# A nanobody against a lamprey thioredoxin domain

The surface covered by this nanobody lay around the Trp-Cys-Gly-Pro-Cys motif of a thioredoxin domain-containing protein from lampreys (Petromyzontidae). It took in the motif, neighbouring loops and parts of the flanking helices.

Target sequence: VTFYFSSQSDFDEIKGCAGSRLIILFFTAKWCGPCQQIKEPYHTMAEKEEYNAVFCEVDVDEAADLLSSFGINCMPTFVFFKDGIQLEKLEGGSQGNLRKRIEKYE

Starting nanobody (VHH): QVQLQESGGGLVQAGDSLRLSCAASGRTSGITIMGWFRQAPGKEREFVAASDGINYLKDSVKGRFTISRNNAKNTVYLQMNSLKPEDTAVYYCVALSGGSGSSDGDNLYTMYWGQGTQVTVSS

Predicted starting complex, target first:
């Protein structure tokens, strides 16, 4: 299941609920072609591939302030958190790189 | 590197029109998308419009705002009609460069932001 959020308080709520699970933040926009290309694979990972992770989606059209909060300069960008610690920002829409990071950190 | 310069902001009355312009310079050959965000006092920055050949507008401004581009000049325009006090904000130009995918992660947009231009709509 993919969780959508648009504010820092929404993210704080997800951190409280995730426990020790990996949290993935997918920064995306409707007008971002590379983002749209990886969106279905991302949802498939969240719904059908049994990762021990919380899959989140941040639509920058509704959450542009989060771009500055997380230092996002490229799209798509995936941010990985675990136990309240940001582990990595992964820039770009490579499904292979995304899978490697999820497997590394989960 | 891409530099963006906005112009056309100002103080107007409700019902007036304004046209914002944003010209890109520097490494402009890779720019795929240009668009506009805005930030009202005390509020979060929000999307207004973008264009990659197809125009995208926020629902709340559809019918009042129009986006267009002159690719030869690397310039995007925001035509704002029937302005309301709630349209008061700093309007920021954005440009996205890149977008050609490869098999292993070069498929991304780098985002560039302008300095912003103030639009104030008095009642």
């Amino acid at each position: 299941v993919t969780f959508y959020f648009s504010s820092q308080s929404d993210f704080d709520e997800i951190k409280g609920c995730a426990g020790s699970r990996l949290i993935i933040l997918f920064f995306t926009a409707k007008w971002c072609g590379p983002c749209q290309q990886i969106k279905e694979p991302y949802h498939t990972m969240a719904e059908k591939e049994e990762y021990n992770a919380v899959f989140c989606e941040v639509d920058v059209d509704e959450a542009a302030d989060l771009l500055s909060s997380f230092g996002i300069n490229c799209m798509p960008t995936f941010v990985f958190f675990k136990d309240g610690i940001q582990l990595e920002k992964l820039e770009g829409g490579s499904q292979g790189n995304l899978r490697k990071r999820i497997e590394k950190y989960e | 590197q891409v530099q963006l310069q906005e112009s056309g902001g100002g103080l107007v009355q409700a019902g007036d029109s304004l046209r914002l312009s944003c010209a890109a310079s520097g490494r402009t050959s890779g720019i795929t998308i240009m668009g506009w965000f805005r930030q009202a006092p005390g509020k979060e920055r929000e999307f207004v419009a973008a264009s990659d050949g197809i125009n995208y507008l926020k629902d709340s401004v559809k019918g009042r705002f129009t986006i267009s581009r002159n690719n030869a000049k690397n310039t995007v325009y925001l035509q704002m009609n029937s302005l309301k006090p709630e349209d008061t904000a700093v309007y920021y130009c954005v440009a996205l460069s890149g977008g050609s995918g490869s098999s292993d992660g070069d498929n991304l947009y780098t985002m560039y932001w302008g300095q912003g231009t103030q639009v104030t709509v008095s009642s």

All structures and binding effects described here came from computation, not measurement. Residues are numbered sequentially along each chain, without an antibody numbering scheme.

At the start, binder residues I33, F37, F47, A50, Y56 and L96 surrounded target W31. The binder's CDR3 ran along the adjacent loops, where its N107, Y109 and M111 formed main-chain hydrogen bonds with target G93, M75 and N73, respectively. Each step mutated the baseline, meaning the best design so far, and was judged against it.

## 1. G98→R and N107→P

The variant carrying G98→R and N107→P behaved as an improved binder in the prediction. In CDR3, proline gave up the asparagine's hydrogen bond to target Q37, but kept the main-chain bond to target G93 and rested against both that glycine and P34. Binder D104 also gained a hydrogen bond to target N97.

Proline restricts the backbone and may have steadied the loop. Binder position 98 made no lasting contact before or after, although its contribution was not isolated. Both mutations entered the baseline.

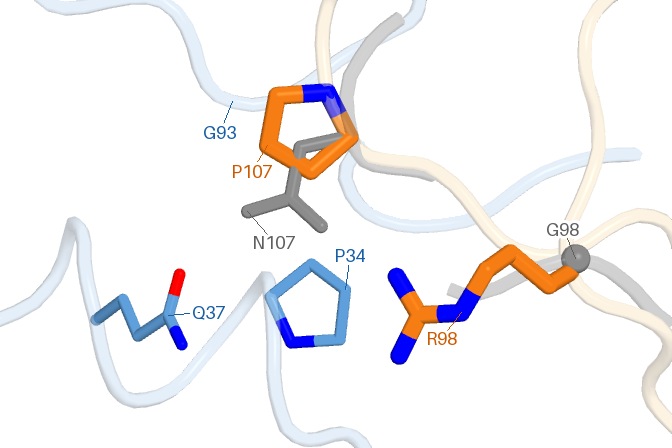
Binder N107→P and G98→R with target P34, Q37 and G93, showing old side chains in gray, new ones in orange and target residues in blue. Here and below, any dashes link polar atoms that lie close in one sampled model; only those that persist from model to model count as bonds in the text.

## 2. I33→W and Y109→V

Together, I33→W and Y109→V pushed predicted binding essentially nowhere. In CDR1, the new tryptophan still touched target W31. In CDR3, valine preserved the tyrosine's contacts with target C32 and P34 and its main-chain bond to M75.

Binder F47, A50 and Y56, however, lost contact with target W31, suggesting that the bulkier residue disturbed its neighbours. The mutations may have been individually neutral or may have offset each other. Neither was kept.

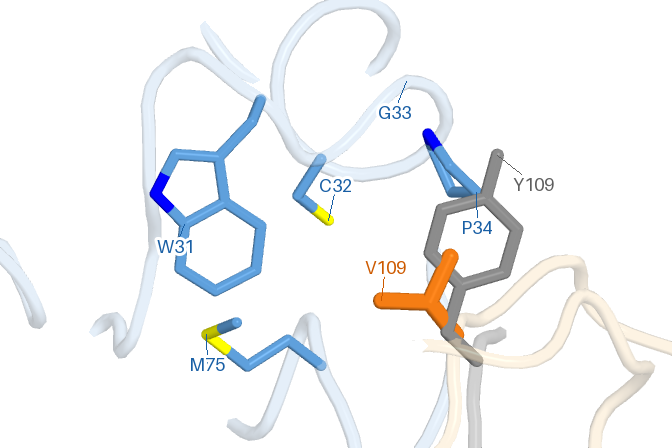
Binder Y109→V with target W31, C32, G33, P34 and M75.

## 3. D106→N and Y109→L

In silico, the affinity of the variant with D106→N and Y109→L improved greatly over the baseline. In CDR3, D106 had lain against target G92 and S94 and hydrogen-bonded to N97. Asparagine kept that packing but bonded instead to the backbone of target E91, G93 and S94. Binder D104 also lost its bond to target N97, while binder L109 reproduced the tyrosine's contacts.

An amide can donate hydrogen bonds to backbone carbonyls, which a carboxylate cannot, and it brings no negative charge near target E91. This plausibly explained the gain, although leucine may have shared in it. Both mutations were carried forward.

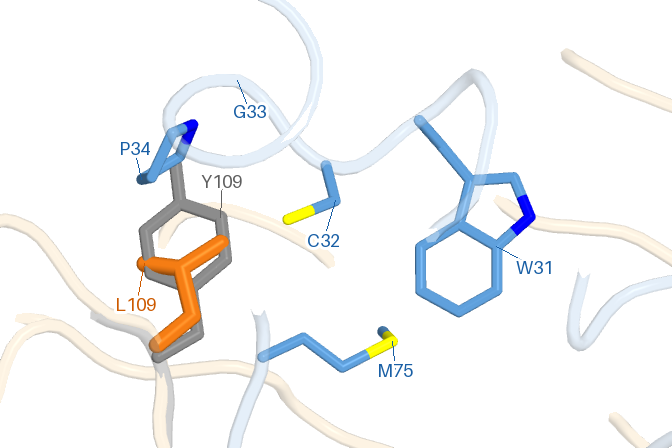
Binder Y109→L with target W31, C32, G33, P34 and M75.

## 4. L96→T and L108→V

In terms of predicted binding, the variant with L96→T and L108→V was impaired. Threonine, near the base of CDR3, still met target W31. Binder L108 had spanned target C74, E91 and G92, whereas the shorter valine touched C74 and M75.

Binder S102 and S103 found new contacts around target L90 and E91, but binder N106 lost its hold on E91 and G92, and binder A50 parted from target W31. The rearrangement was apparently a poor exchange, and both leucines stayed.

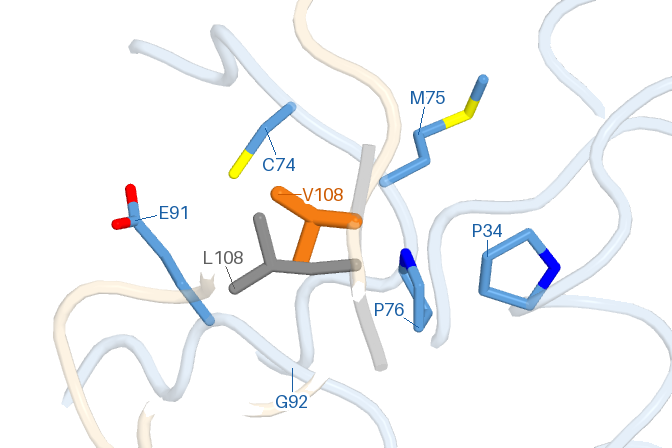
Binder L108→V with target C74, M75, E91 and G92.

## 5. Y56→W and P107→D

The variant bearing Y56→W and P107→D was modelled as a compromised binder. In CDR2, tryptophan maintained the contact with target W31 and also reached K30. Aspartate kept the main-chain bond to target G93 but lost the proline's packing against P34 and G93.

Next door, binder N106 lost its bond to target G93 and its contact with S94. These losses pointed toward the removal of proline, without excluding a cost from tryptophan. The baseline was retained.

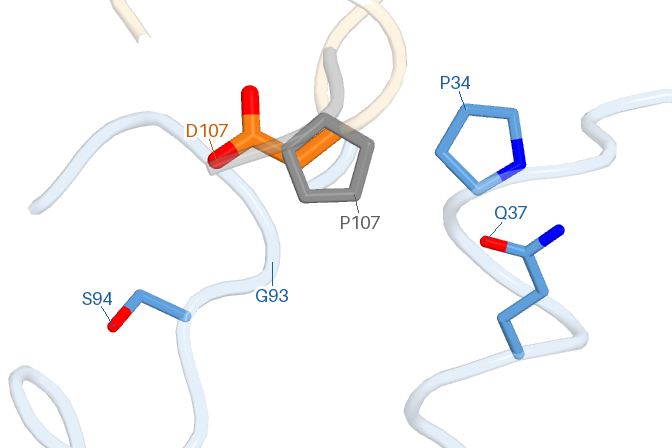
Binder P107→D with target P34, Q37, G93 and S94.

## 6. L96→N and N106→Y

The pair L96→N and N106→Y pushed predicted binding sharply downward. No reliable arrangement of the complex emerged, so there were no new contacts to interpret. In the baseline, binder L96 had offered a nonpolar surface to target W31, and binder N106 had bonded to the target backbone between E91 and S94. Either role could have been disrupted, and the pair was discarded.

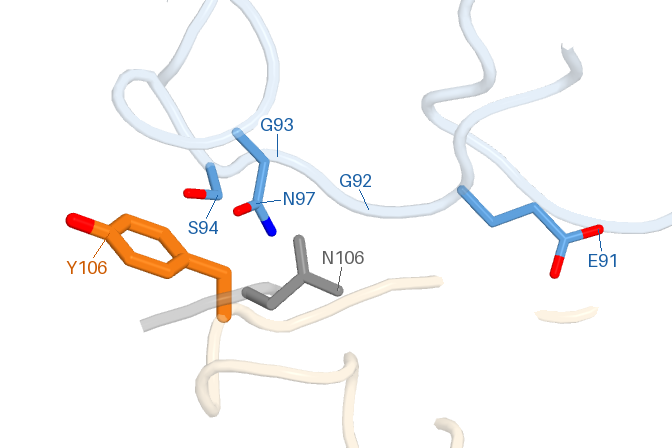
Binder N106→Y with target E91, G92, G93, S94 and N97.

## 7. G105→D

The computed affinity of the G105→D variant was on par with the baseline. Glycine at this CDR3 position only grazed target S94, and aspartate did no more. The added charge seemed to lie too far toward the margin of the interface to matter, and glycine remained.

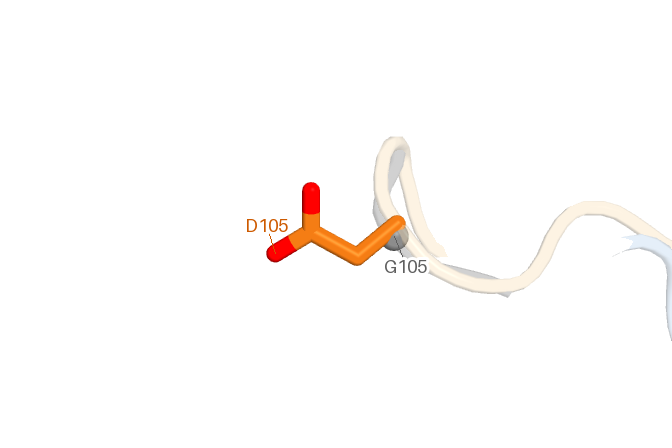
Binder G105→D, with no target residue near enough to be drawn.

## 8. Y56→N

As for binding, the Y56→N variant was predicted to be impaired. The tyrosine had rested against target W31, which the smaller, polar asparagine scarcely reached. Because this mutation came alone, it showed that the CDR2 position mattered, probably by providing a broad surface for the target's indole ring. Tyrosine was kept.

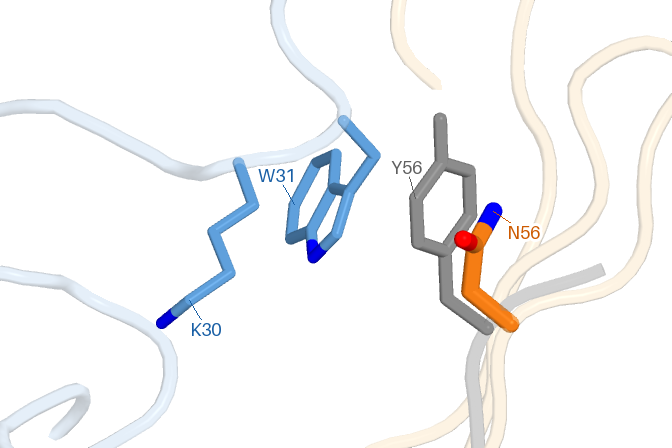
Binder Y56→N with target K30 and W31.

## 9. Y56→I and L108→F

The variant combining Y56→I and L108→F behaved as a severely compromised binder in the model. Isoleucine preserved contact with target W31. Phenylalanine touched target C74 but lost the leucine's contacts with E91 and G92, and binder M111 lost a contact with that same cysteine.

A rigid, flat ring may have fitted between the target segments less well than leucine, though the loss of the CDR2 tyrosine could also have counted. Neither mutation was adopted.

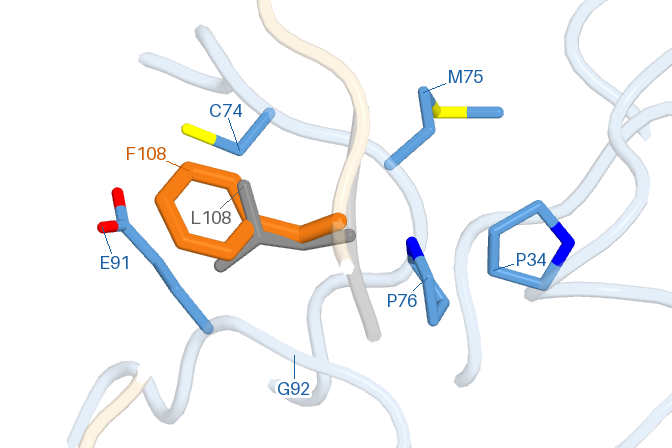
Binder L108→F with target C74, M75, E91 and G92.

## 10. P107→H and L109→W

Taken together, P107→H and L109→W drove predicted binding steeply downward. Both positions kept their main-chain hydrogen bonds. Histidine stayed against target G93 but lost P34, while tryptophan added target G33 to the existing contacts with C32 and P34. Binder A50 came away from target W31.

The larger rings may have crowded this part of the interface, but the modest contact changes did not fully explain so large a decline. The baseline stood.

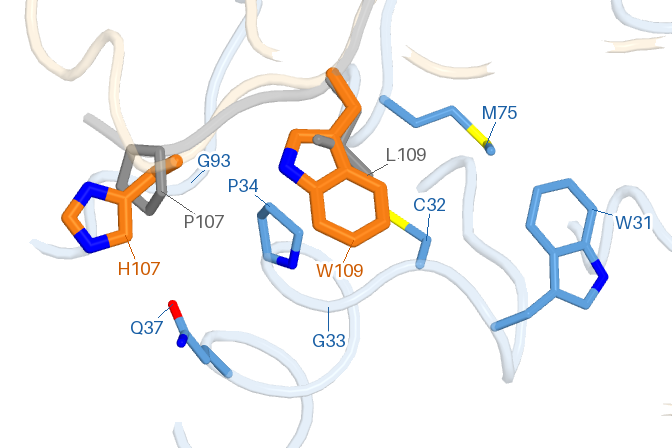
Binder L109→W and P107→H with target W31, C32, G33, P34, M75 and G93.

## 11. N106→T and T110→S

In silico, affinity with N106→T and T110→S declined greatly relative to the baseline. Threonine at binder position 106 lay along target G92, G93 and S94 but made none of the asparagine's hydrogen bonds to the backbone. At CDR3 position 110, old and new residues alike merely brushed target N73 and C74. The missing hydrogen bonds were therefore the likelier cause, and the pair was set aside.

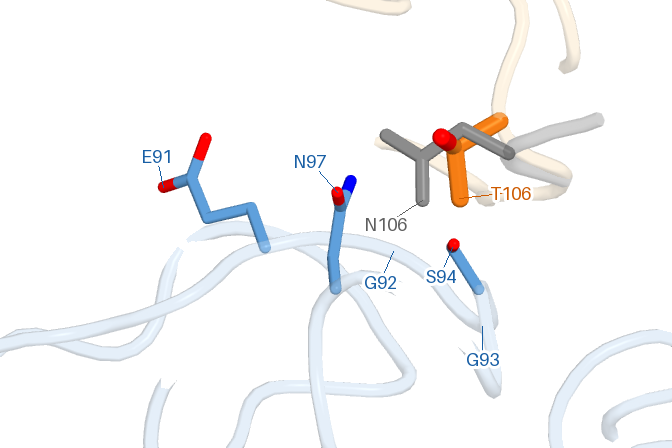
Binder N106→T with target E91, G92, G93, S94 and N97.

## 12. G105→H

In modelled binding, the G105→H variant was essentially unchanged. Histidine, like glycine and aspartate before it, made only glancing contact with target S94. Tolerance of such different residues suggested that this position contributed little to recognition. The baseline again kept glycine.

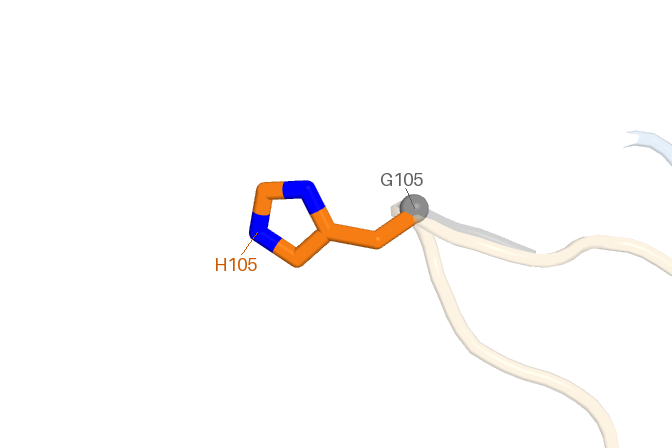
Binder G105→H, with no target residue close enough to appear.

## 13. L109→D

Variant L109→D behaved as a much weaker binder in the prediction. Leucine had covered target C32 and P34 while its backbone bonded to M75. With aspartate, only the P34 contact survived, and the nanobody sat differently on the target. Burying a carboxylate against this nonpolar patch would cost it its hydration, a likely reason for the shift. Leucine was retained.

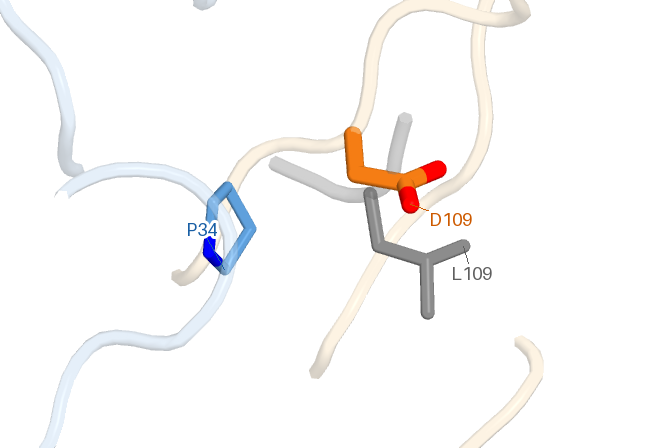
Binder L109→D with target P34, the old binder superimposed on the new pose.

## 14. N106→R

Put simply, N106→R pushed computed binding far downward. Arginine still bonded to the backbone of target E91 and touched G92, but the bonds to G93 and S94 disappeared, as did the packing against S94. Since arginine is rich in hydrogen-bond donors, the site apparently needed something more specific, such as a short amide able both to donate and to accept. Asparagine stayed.

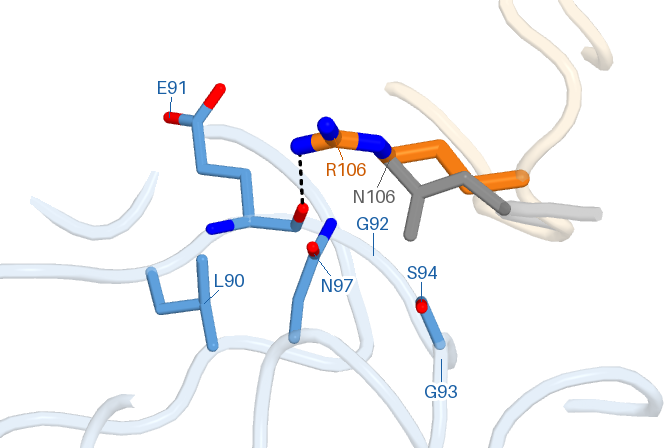
Binder N106→R with target L90, E91, G92, G93, S94 and N97.

## 15. I33→A

In silico, the I33→A variant's affinity improved over the baseline. Alanine in CDR1 still touched target W31, and new contacts appeared around it: binder D52 with target W31, binder Y56 with target K30, and binder L96 with target C32. Trimming the branched side chain seemingly allowed the surrounding residues to settle closer to the target. The mutation joined the baseline.

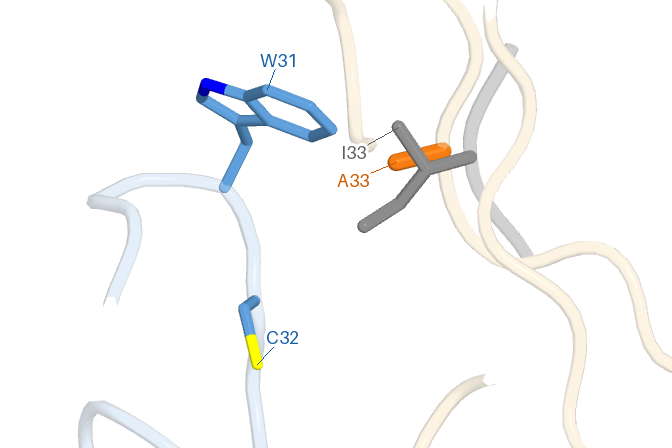
Binder I33→A with target W31 and C32.

## 16. L96→E

For predicted binding, the L96→E variant was severely impaired. Leucine had by now been in contact with target W31, C32 and M75, whereas glutamate only skimmed P34. The losses spread, as binder M111 parted from target L67 and M75, and binder W113 from target L67. A charged group was probably ill suited to this hydrophobic cluster, and the mutation was rejected.

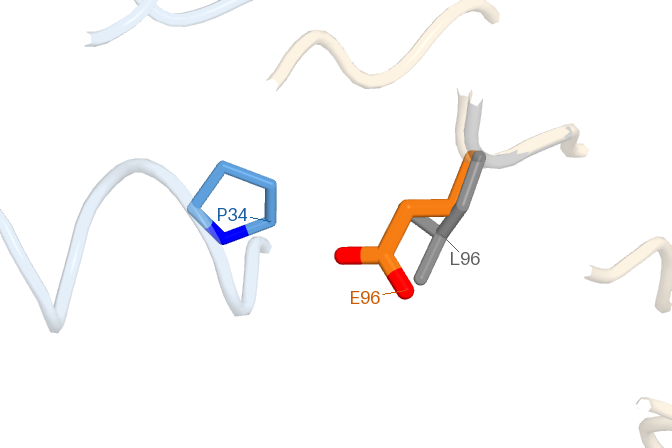
Binder L96→E with target P34, the old binder superimposed on the new pose.

## 17. Y56→V and N106→Y

The variant with Y56→V and N106→Y was predicted to be a compromised binder. Valine kept the contact with target K30 but lost W31. Tyrosine at binder position 106 leaned on target S94 without the asparagine's hydrogen bonds. Both losses echoed earlier single mutations at these positions, so each may have contributed. Neither change was kept.

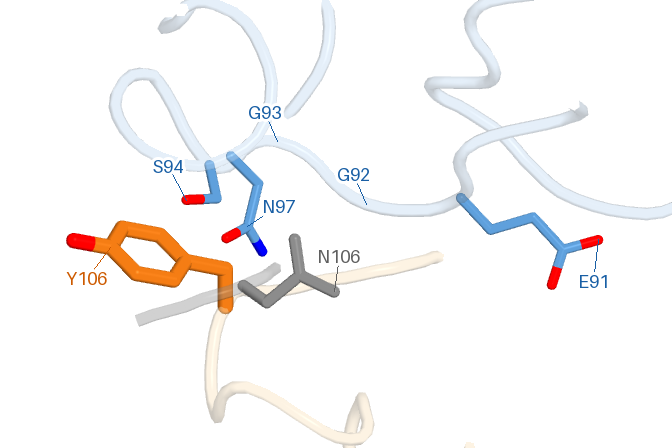
Binder N106→Y with target E91, G92, G93, S94 and N97.

## The resulting design

The best design was the baseline established in step 15, carrying I33→A, G98→R, D106→N, N107→P and Y109→L. Its predicted binding was far better than that of the starting nanobody, and its interface was modelled with confidence.

Final sequence: QVQLQESGGGLVQAGDSLRLSCAASGRTSGITAMGWFRQAPGKEREFVAASDGINYLKDSVKGRFTISRNNAKNTVYLQMNSLKPEDTAVYYCVALSRGSGSSDGNPLLTMYWGQGTQVTVSS

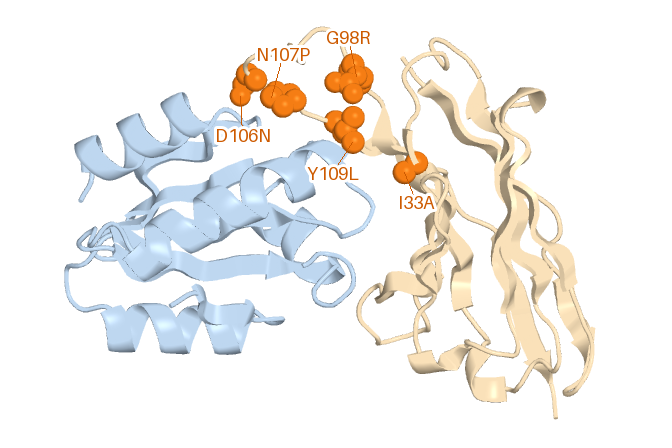
The whole final complex, with the target in pale blue, the binder in pale orange and side chains that differ from the start as orange spheres.

## What this target asked of a binder

Around target W31, the predictions favored a close, largely nonpolar enclosure: a small alanine at binder position 33, tyrosine at 56 and leucine at 96. Binder F37, F47 and A50 also lined this site, and binder M111 and W113 covered target L67, though none of these was varied.

Along CDR3, they favored asparagine at 106 to hydrogen-bond with the target backbone, followed by proline at 107 and leucines at 108 and 109, with the main-chain bonds to target G93, M75 and N73 intact. The evidence for binder positions 107 and 108 came only from paired mutations. Position 105 was tolerant, and R98 had no demonstrated role of its own.

The clearest things to avoid were a negative charge at binder position 96 or 109, the replacement of N106, and a small polar residue at 56. Designs that put aromatic rings in place of the proline or leucines at 107 to 109 also fared poorly. Overall, the predictions favored close fit and well-placed hydrogen bonds to the target backbone over added bulk.